# Substitutions in a nanobody against a zinc-binding protein

The target is a zinc-binding protein from Methanomassiliicoccales.

Target sequence: MSEEVDVVICSGYSPGARVLRAAVREASKKERIRMVTVAPALAEIPKAVEEMRALAGRCVVVVDGCEGFCGLQTLMRYGVNPVGKLMLNQYAMVSDKAVQLESEKIVKLVQEARSKCGKA

Starting nanobody, numbered sequentially along the chain: QVQLVESGGGLVQPGGSLRLSCAASGFPISSRYQSWVRQAPGEGFEWVSSIAKDRTIYDGDSAKGRFTTSRDDAKNTLYLQMSNLQPEDTGVYYCATIELYENGLFDVSWGQGTQVTVSS

Backbone model:
Amino acid sequence: MSEEVDVVICSGYSPGARVLRAAVREASKKERIRMVTVAPALAEIPKAVEEMRALAGRCVVVVDGCEGFCGLQTLMRYGVNPVGKLMLNQYAMVSDKAVQLESEKIVKLVQEARSKCGKA
Amino acid sequence: QVQLVESGGGLVQPGGSLRLSCAASGFPISSRYQSWVRQAPGEGFEWVSSIAKDRTIYDGDSAKGRFTTSRDDAKNTLYLQMSNLQPEDTGVYYCATIELYENGLFDVSWGQGTQVTVSS
């Protein structure tokens, strides 16, 4: 039931955002993850806003890629309190090593979140 | 002990100005990320403006052109200068700080808020 974890990320095309998306994809090879981006809700697309609000009943973590914390800000706007919060290292360039390093952090974050969300 | 205490709220007429203060204790304000967040009656939290450790400012849509965030490290105080206030700006204004740990995990702490009422 609570095996899948929603990983909410900030959208964008900066090097940090590209590392973030790739790292979530790598982590999803090891853990049951649903990647949720915030851009459609920030654009106030009604279906995306509804889906964002629906996260309140799910096991949710946030992974932000810059000190703007736009993933966290969006979740708070829609009344979603994530059980785990991670900020990636700041990267000037995308690299496979950066993606692998951050993916390992995301796997650990998801495992800890699943434990917090799951009960006997 | 981490504490954030907001002050400076009140009743103003449309077009008026207010300056909010957030006195921080238990940590150097320069060591963390801080934000102004507001909540209108019956609505979710809206991120108004944020300031990073290096003083980079991240403004939300509602702040652009009207609100200015600043920080006085010597007084350990965050400020929000609001101008041209409108009834839509009515709400409780909170100061929040984010502690970012070395492993990338982060936590958020809140103040108790100060009421701003803009009535015609």
């Amino acid at each position: 039931m609570s095996e899948e974890v929603d990983v909410v990320i900030c959208s964008g095309y900066s090097p940090g955002a590209r590392v973030l998306r790739a790292a979530v994809r790598e982590a999803s090879k090891k853990e049951r993850i649903r990647m949720v981006t915030v851009a459609p809700a920030l654009a106030e697309i009604p279906k995306a806003v509804e889906e964002m609000r629906a996260l309140a009943g799910r096991c949710v973590v946030v992974v932000d890629g810059c000190e703007g914390f736009c993933g966290l800000q969006t979740l708070m706007r829609y009344g979603v309190n994530p059980v785990g919060k991670l900020m990636l290292n700041q990267y000037a360039m995308v690299s496979d090593k950066a993606v692998q390093l951050e993916s390992e952090k995301i796997v650990k974050l998801v495992q800890e979140a699943r434990s917090k969300c799951g009960k006997a | 002990q981490v504490q954030l205490v907001e002050s400076g709220g009140g009743l103003v007429q449309p077009g008026g100005s207010l300056r909010l203060s957030c006195a921080a204790s238990g940590f150097p304000i320069s060591s963390r990320y801080q934000s102004w967040v507001r909540q209108a009656p019956g609505e979710g939290f809206e991120w108004v403006s944020s300031i990073a450790k290096d003083r980079t400012i991240y403004d939300g849509d509602s702040a652009k052109g009207r609100f200015t965030t600043s920080r006085d490290d010597a007084k350990n105080t965050l400020y929000l200068q609001m101008s041209n206030l409108q009834p839509e700006d009515t709400g409780v204004y909170y100061c929040a700080t984010i502690e970012l740990y070395e492993n990338g995990l982060f936590d958020v702490s809140w103040g108790q808020g100060t009421q701003v009422t803009v009535s015609s």

All structures and outcomes here are computed from models of the interface, not measured.

## Trial 1: p.Leu100Phe and p.Phe106Val

In the binder's CDR3 loop, Leu100 touches target Met87, while Phe106 nestles among target Phe69, Leu72, Lys85, Leu86 and Met87. What does relocating the aromatic ring do?

Result: A predicted loss, with no reliable binding pose. Valine probably cannot fill the space Phe106 leaves. The starting design remains the current lead.

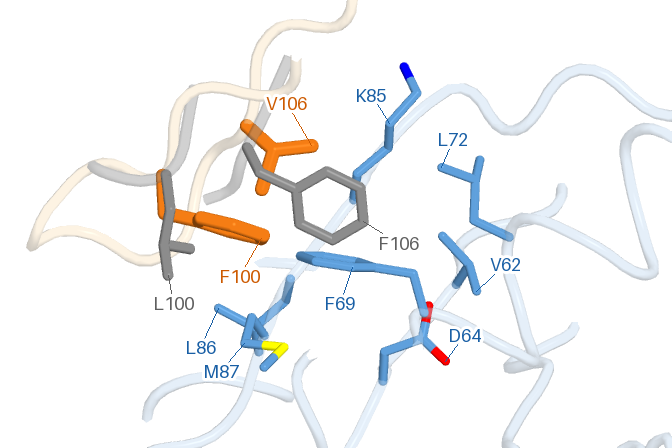
Substitutions p.Phe106Val and p.Leu100Phe are overlaid on the earlier pose near target Phe69 and Met87, with old side chains gray, new ones orange and target residues blue. Each close-up shows one of several predicted models, with close polar atoms joined by dashes; only those that persist from model to model count as bonds in the text.

## Trial 2: p.Ile98Val and p.Gly104Ser

Also in CDR3, Ile98 rests on target Phe69, and Gly104 shares a backbone hydrogen bond with target Met87. What if one shrinks and the other grows?

Result: The pair brings a predicted loss. Both contacts persist, Ser104 hydrogen-bonds to target Lys105, and binder Asp107 gains a salt bridge to target Lys85, so the contacts do not explain it.

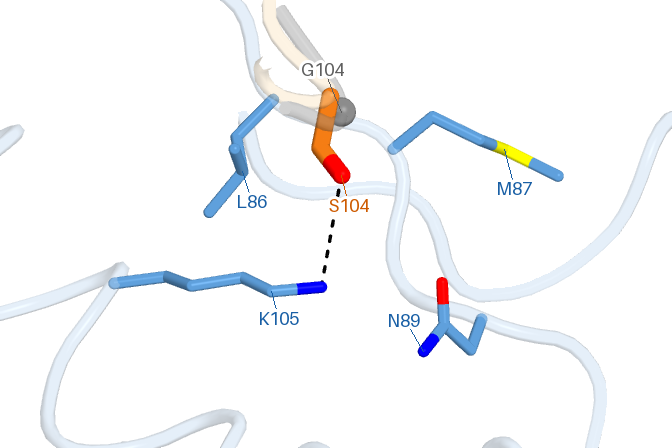
Substitution p.Gly104Ser is shown with target Met87 and Lys105.

## Trial 3: p.Ala52His and p.Tyr58Asn

In CDR2, Ala52 grazes target Glu67, and Tyr58 lies against target Glu67 and Gly68. Does shifting bulk between them matter?

Result: The prediction is essentially unchanged, and neither substitution is kept. His52 meets Glu67 while Asn58 has no lasting contact, so the effects may cancel.

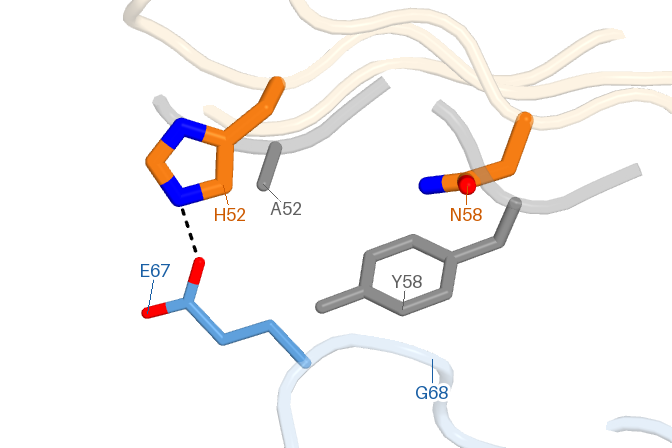
Substitutions p.Ala52His and p.Tyr58Asn appear beside target Glu67 and Gly68.

## Trial 4: p.Leu100Ala and p.Leu105Ile

CDR3 residues Leu100 and Leu105 touch Met87 and Leu86, respectively, on a target strand. How do a shorter side chain and a differently branched one fare?

Result: A loss is predicted, and the pose is uncertain. Alanine may be too short to cover Met87.

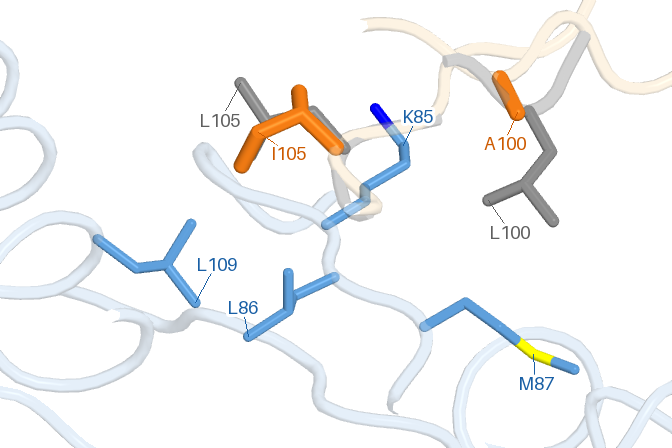
Substitutions p.Leu105Ile and p.Leu100Ala are shown with target Leu86 and Met87.

## Trial 5: p.Tyr58Gln and p.Gly104Leu

Binder Tyr58 covers target Glu67 and Gly68, and binder Gly104 bonds to the backbone of target Met87. What follows from removing a ring and adding a greasy side chain?

Result: A large predicted loss, without a dependable pose. Leucine may hinder a backbone shape that glycine adopts easily, though Gln58 could contribute.

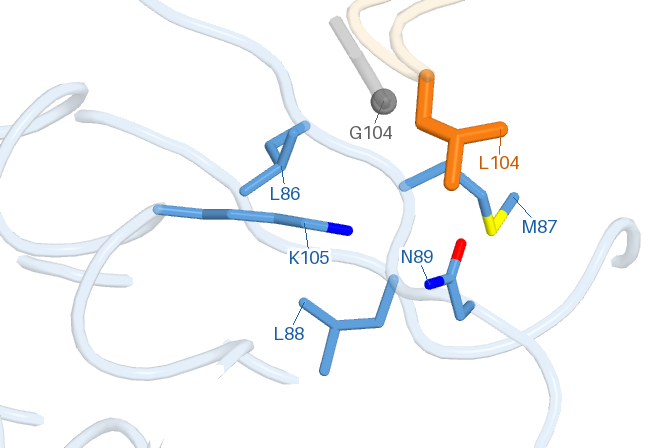
Substitution p.Gly104Leu appears near target Met87, Asn89 and Lys105.

## Trial 6: p.Leu100Met and p.Leu105Ile

The binder leucines touching target Met87 and Leu86 change again. What happens with methionine at position 100?

Result: A predicted gain makes this the current lead. Met100 reaches target Phe69 as well as Met87, and Ile105 stays on Leu86. Only position 100 differs from trial 4, so methionine outperforms alanine here, plausibly because its long, flexible chain follows the hydrophobic surface.

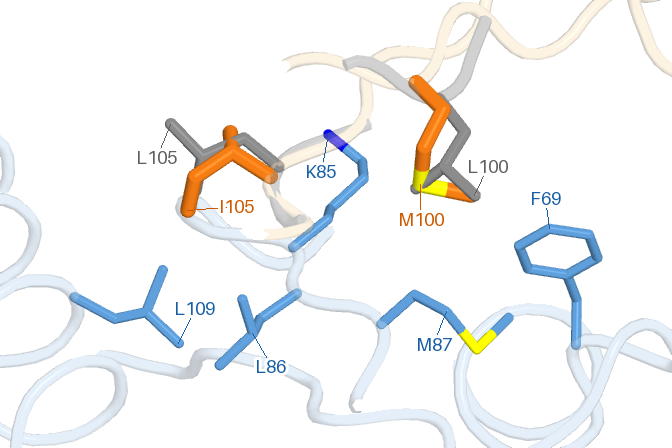
Substitutions p.Leu105Ile and p.Leu100Met are shown with target Phe69, Leu86 and Met87.

## Trial 7: p.Tyr33Arg and p.Asn103Tyr

Tyr33 in CDR1 leans on target Glu67 and Phe69, while Asn103 in CDR3 brushes target Leu86 and Lys105. How do a positive charge and a new ring do?

Result: The predicted loss is large. Arg33 keeps both neighbors and hydrogen-bonds to the Glu67 backbone, Tyr103 stays peripheral, and binder Met100 leaves Phe69. The Tyr33 ring may support packing around Phe69 better than arginine does.

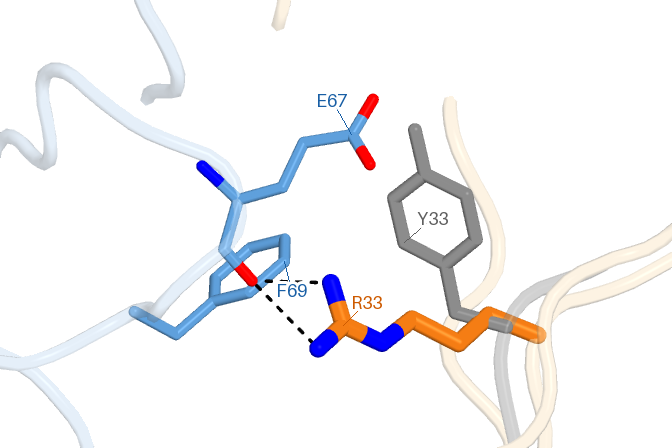
Substitution p.Tyr33Arg appears beside target Glu67 and Phe69.

## Trial 8: p.Ser50Asn and p.Ile105Tyr

Ser50 in CDR2 hardly reaches target Gln73, and binder Ile105 sits on target Leu86. What does enlarging both do?

Result: It gives a predicted loss. Tyr105 keeps Leu86, adds target Leu109 and hydrogen-bonds to target Glu112, while Asn50 only skims target Gly68 and Gln73. These contacts leave the loss unexplained.

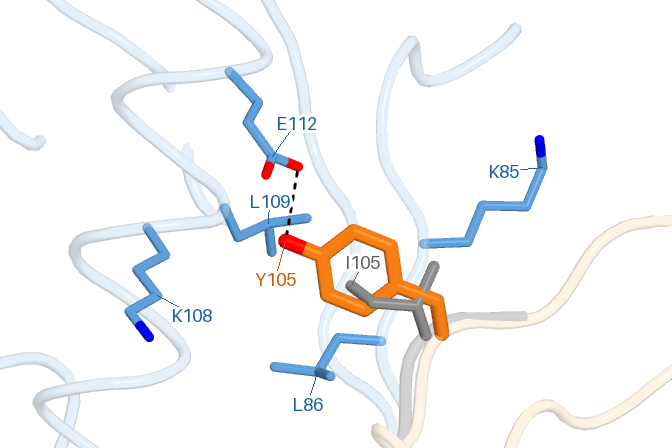
Substitution p.Ile105Tyr is shown with target Leu86, Leu109 and Glu112.

## Trial 9: p.Ile98Val and p.Gly104Glu

Binder Ile98 touches target Phe69, and binder Gly104 pairs with the backbone of target Met87. How does trimming the first combine with an acid near target Lys105?

Result: A large loss is predicted, with no trustworthy pose. A preference for glycine at 104 would fit, but Val98 may share responsibility.

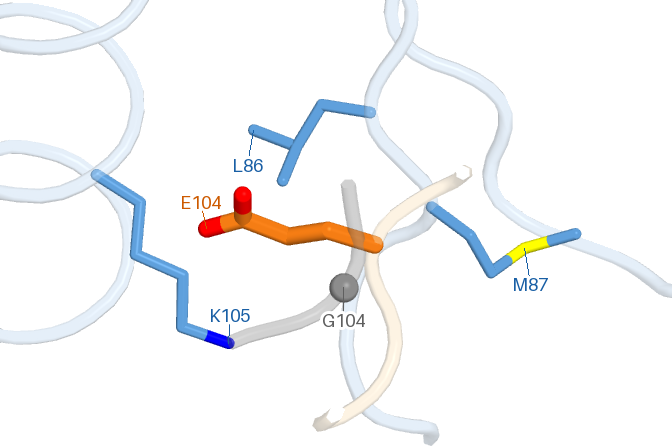
Substitution p.Gly104Glu is overlaid on the earlier pose near target Met87 and Lys105.

## Trial 10: p.Asp107Gln and p.Val108Thr

Late in CDR3, Asp107 lightly touches target Lys85, and Val108 rests against it. What if both become neutral and polar?

Result: A large predicted loss. Gln107 only grazes Lys85, and Thr108 only grazes target Leu72 and Lys85. Losing hydrophobic packing, or a negative charge near the lysine, may be the cause.

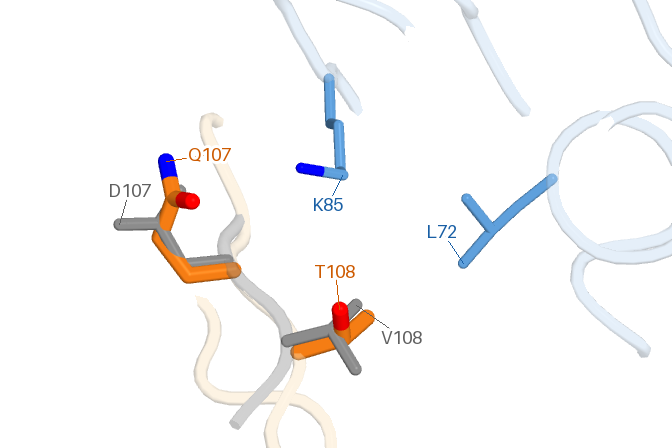
Substitutions p.Val108Thr and p.Asp107Gln appear with target Leu72 and Lys85.

## Trial 11: p.Tyr58Val and p.Ile98Leu

Binder Tyr58 now contacts target Glu67, and binder Ile98 contacts target Phe69. How do valine and leucine compare?

Result: They bring a large predicted loss and an unresolved pose. Packing on Phe69 may depend on isoleucine's shape, although position 98 is not tested alone.

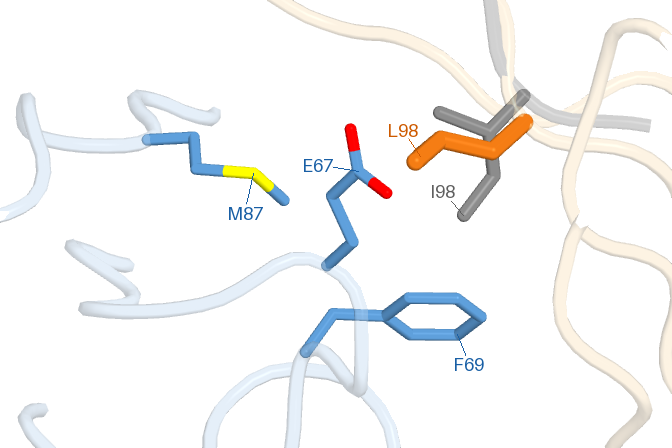
Substitution p.Ile98Leu is shown with target Glu67, Phe69 and Met87.

## Trial 12: p.Pro28Thr and p.Ala52Lys

Pro28 in CDR1 makes no consistent target contact, and binder Ala52 scarcely meets target Glu67. What comes of replacing the proline and adding a long, basic side chain?

Result: A predicted gain, and both substitutions enter the current lead. Lys52 lies against Glu67 and forms a salt bridge with it. Thr28 remains unengaged, so charge pairing is the likelier explanation, though it is not isolated.

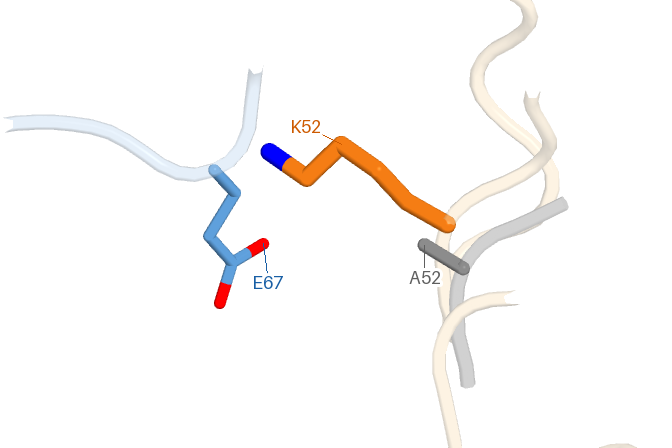
Substitution p.Ala52Lys appears beside target Glu67.

## Trial 13: p.Lys52Arg and p.Gly104Ser

Binder Lys52 pairs with target Glu67, and binder Gly104 bonds to the backbone of target Met87. What do these charge-preserving substitutions do?

Result: The pose becomes uncertain, with a large predicted loss. Replacing Gly104 again accompanies a loss, so arginine cannot be judged separately.

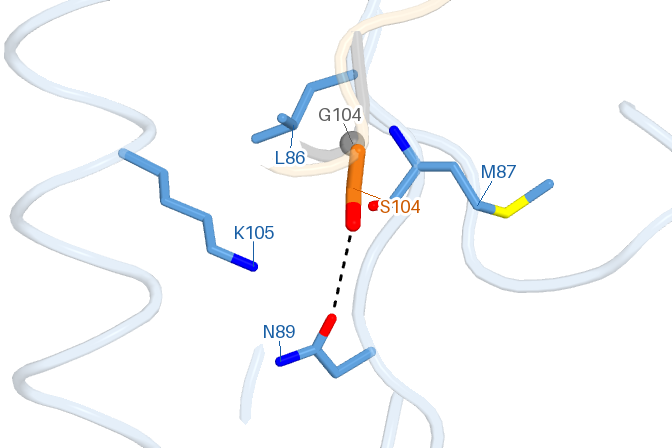
Substitution p.Gly104Ser is shown near target Leu86, Met87 and Lys105.

## Trial 14: p.Lys53Arg and p.Val108Leu

Lys53 in CDR2 has no stable target partner, and binder Val108 now just brushes target Leu72. Do longer side chains make a difference?

Result: A gain is predicted, and both join the current lead. Leu108 settles on target Met76, while Arg53 finds no partner and binder Met100 loses target Phe69. Leucine's longer hydrophobic reach is a plausible, unisolated reason.

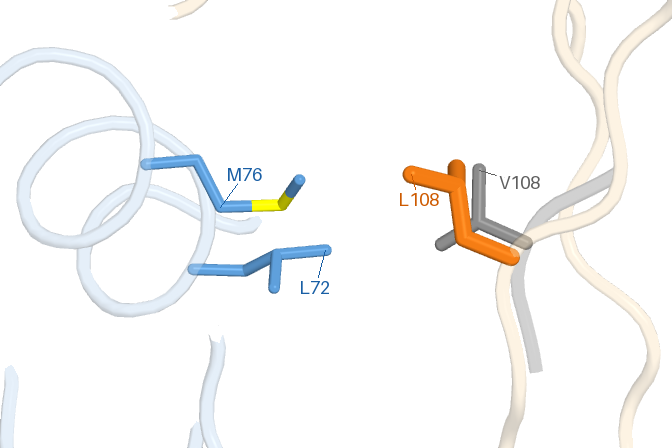
Substitution p.Val108Leu appears with target Leu72 and Met76.

## Trial 15: p.Lys52Ala and p.Leu108Val

Binder Lys52 touches target Glu67, and binder Leu108 touches target Met76. What if both revert while Thr28 and Arg53 stay?

Result: A large predicted loss. Ala52 barely reaches Glu67, and Val108 only skims target Leu72. Hydrogen bonds also vanish between binder Tyr33 and target Gln73, and between the backbones of binder Phe45 and target Met76 and Arg77. Lys52, Leu108 or both may help seat the wider interface.

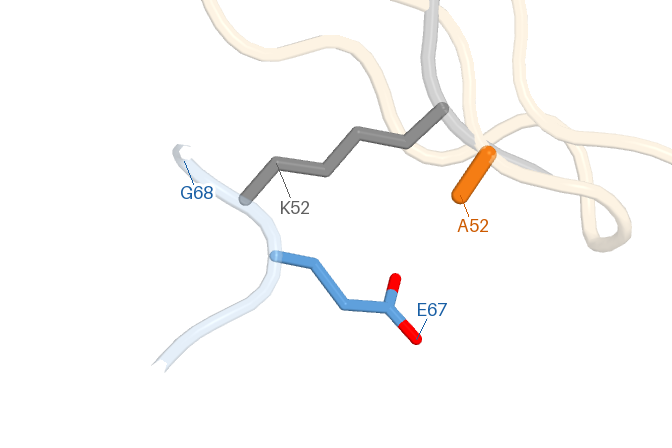
Substitution p.Lys52Ala is shown beside target Glu67 and Gly68.

## Trial 16: p.Ser50Tyr and p.Phe106Trp

Binder Ser50 grazes target Gln73, while binder Phe106 sits among target Phe69, Leu72 and Lys85 through Met87. How does the site respond to bulkier, aromatic replacements?

Result: With a large predicted loss. Trp106 keeps those neighbors and Tyr50 meets target Gly68. Binder Tyr33 switches its hydrogen bond from target Gln73 to Glu67, suggesting that the added bulk shifts the fit.

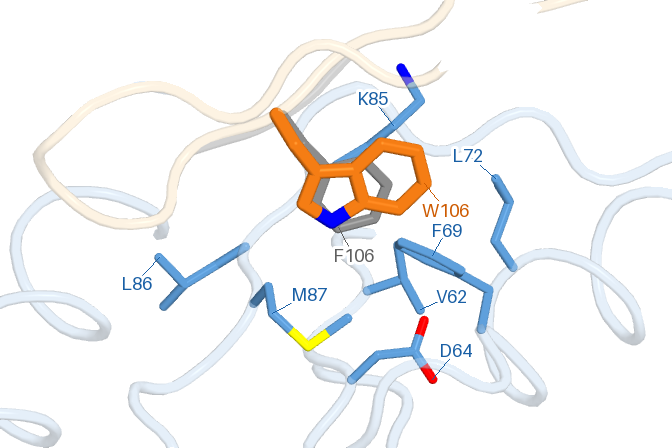
Substitution p.Phe106Trp appears among target Phe69, Leu72, Lys85 and Met87.

## The final design and what the target wants

The best design comes from trial 14, a large predicted gain over the start. It carries p.Pro28Thr, p.Ala52Lys, p.Lys53Arg, p.Leu100Met, p.Leu105Ile and p.Val108Leu.

Final sequence: QVQLVESGGGLVQPGGSLRLSCAASGFTISSRYQSWVRQAPGEGFEWVSSIKRDRTIYDGDSAKGRFTTSRDDAKNTLYLQMSNLQPEDTGVYYCATIEMYENGIFDLSWGQGTQVTVSS

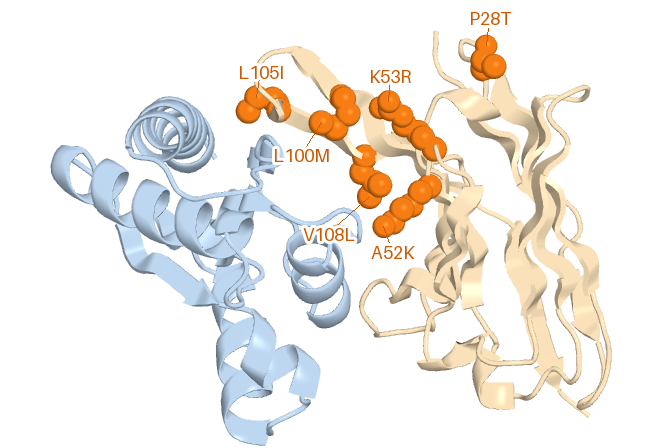
The final complex shows the target in pale blue and the binder in pale orange, with side chains that differ from the start as orange spheres.

The predictions favor a CDR3 that pairs with the target strand, through backbone hydrogen bonds from Gly104 to target Met87 and from Phe106 to target Lys85. Around these they favor fitted hydrophobic side chains: Phe106 among target Phe69, Leu72 and the strand, Ile98 on target Phe69, Met100 on target Met87, Ile105 on target Leu86 and Leu108 on target Met76.

They also favor complementary charges, with binder Lys52 by target Glu67 and binder Asp107 by target Lys85. Binder aromatics complete the interface: Tyr33 spans target Phe69 and Gln73, while framework Phe45, Trp47 and Trp110 gather around target Met76.

Variants fare worse in the predictions when they replace Gly104, Ile98 or Tyr33, resize Phe106, enlarge Ser50, put alanine at 100 or make 108 polar. Because substitutions come in pairs, most of these preferences remain inferences.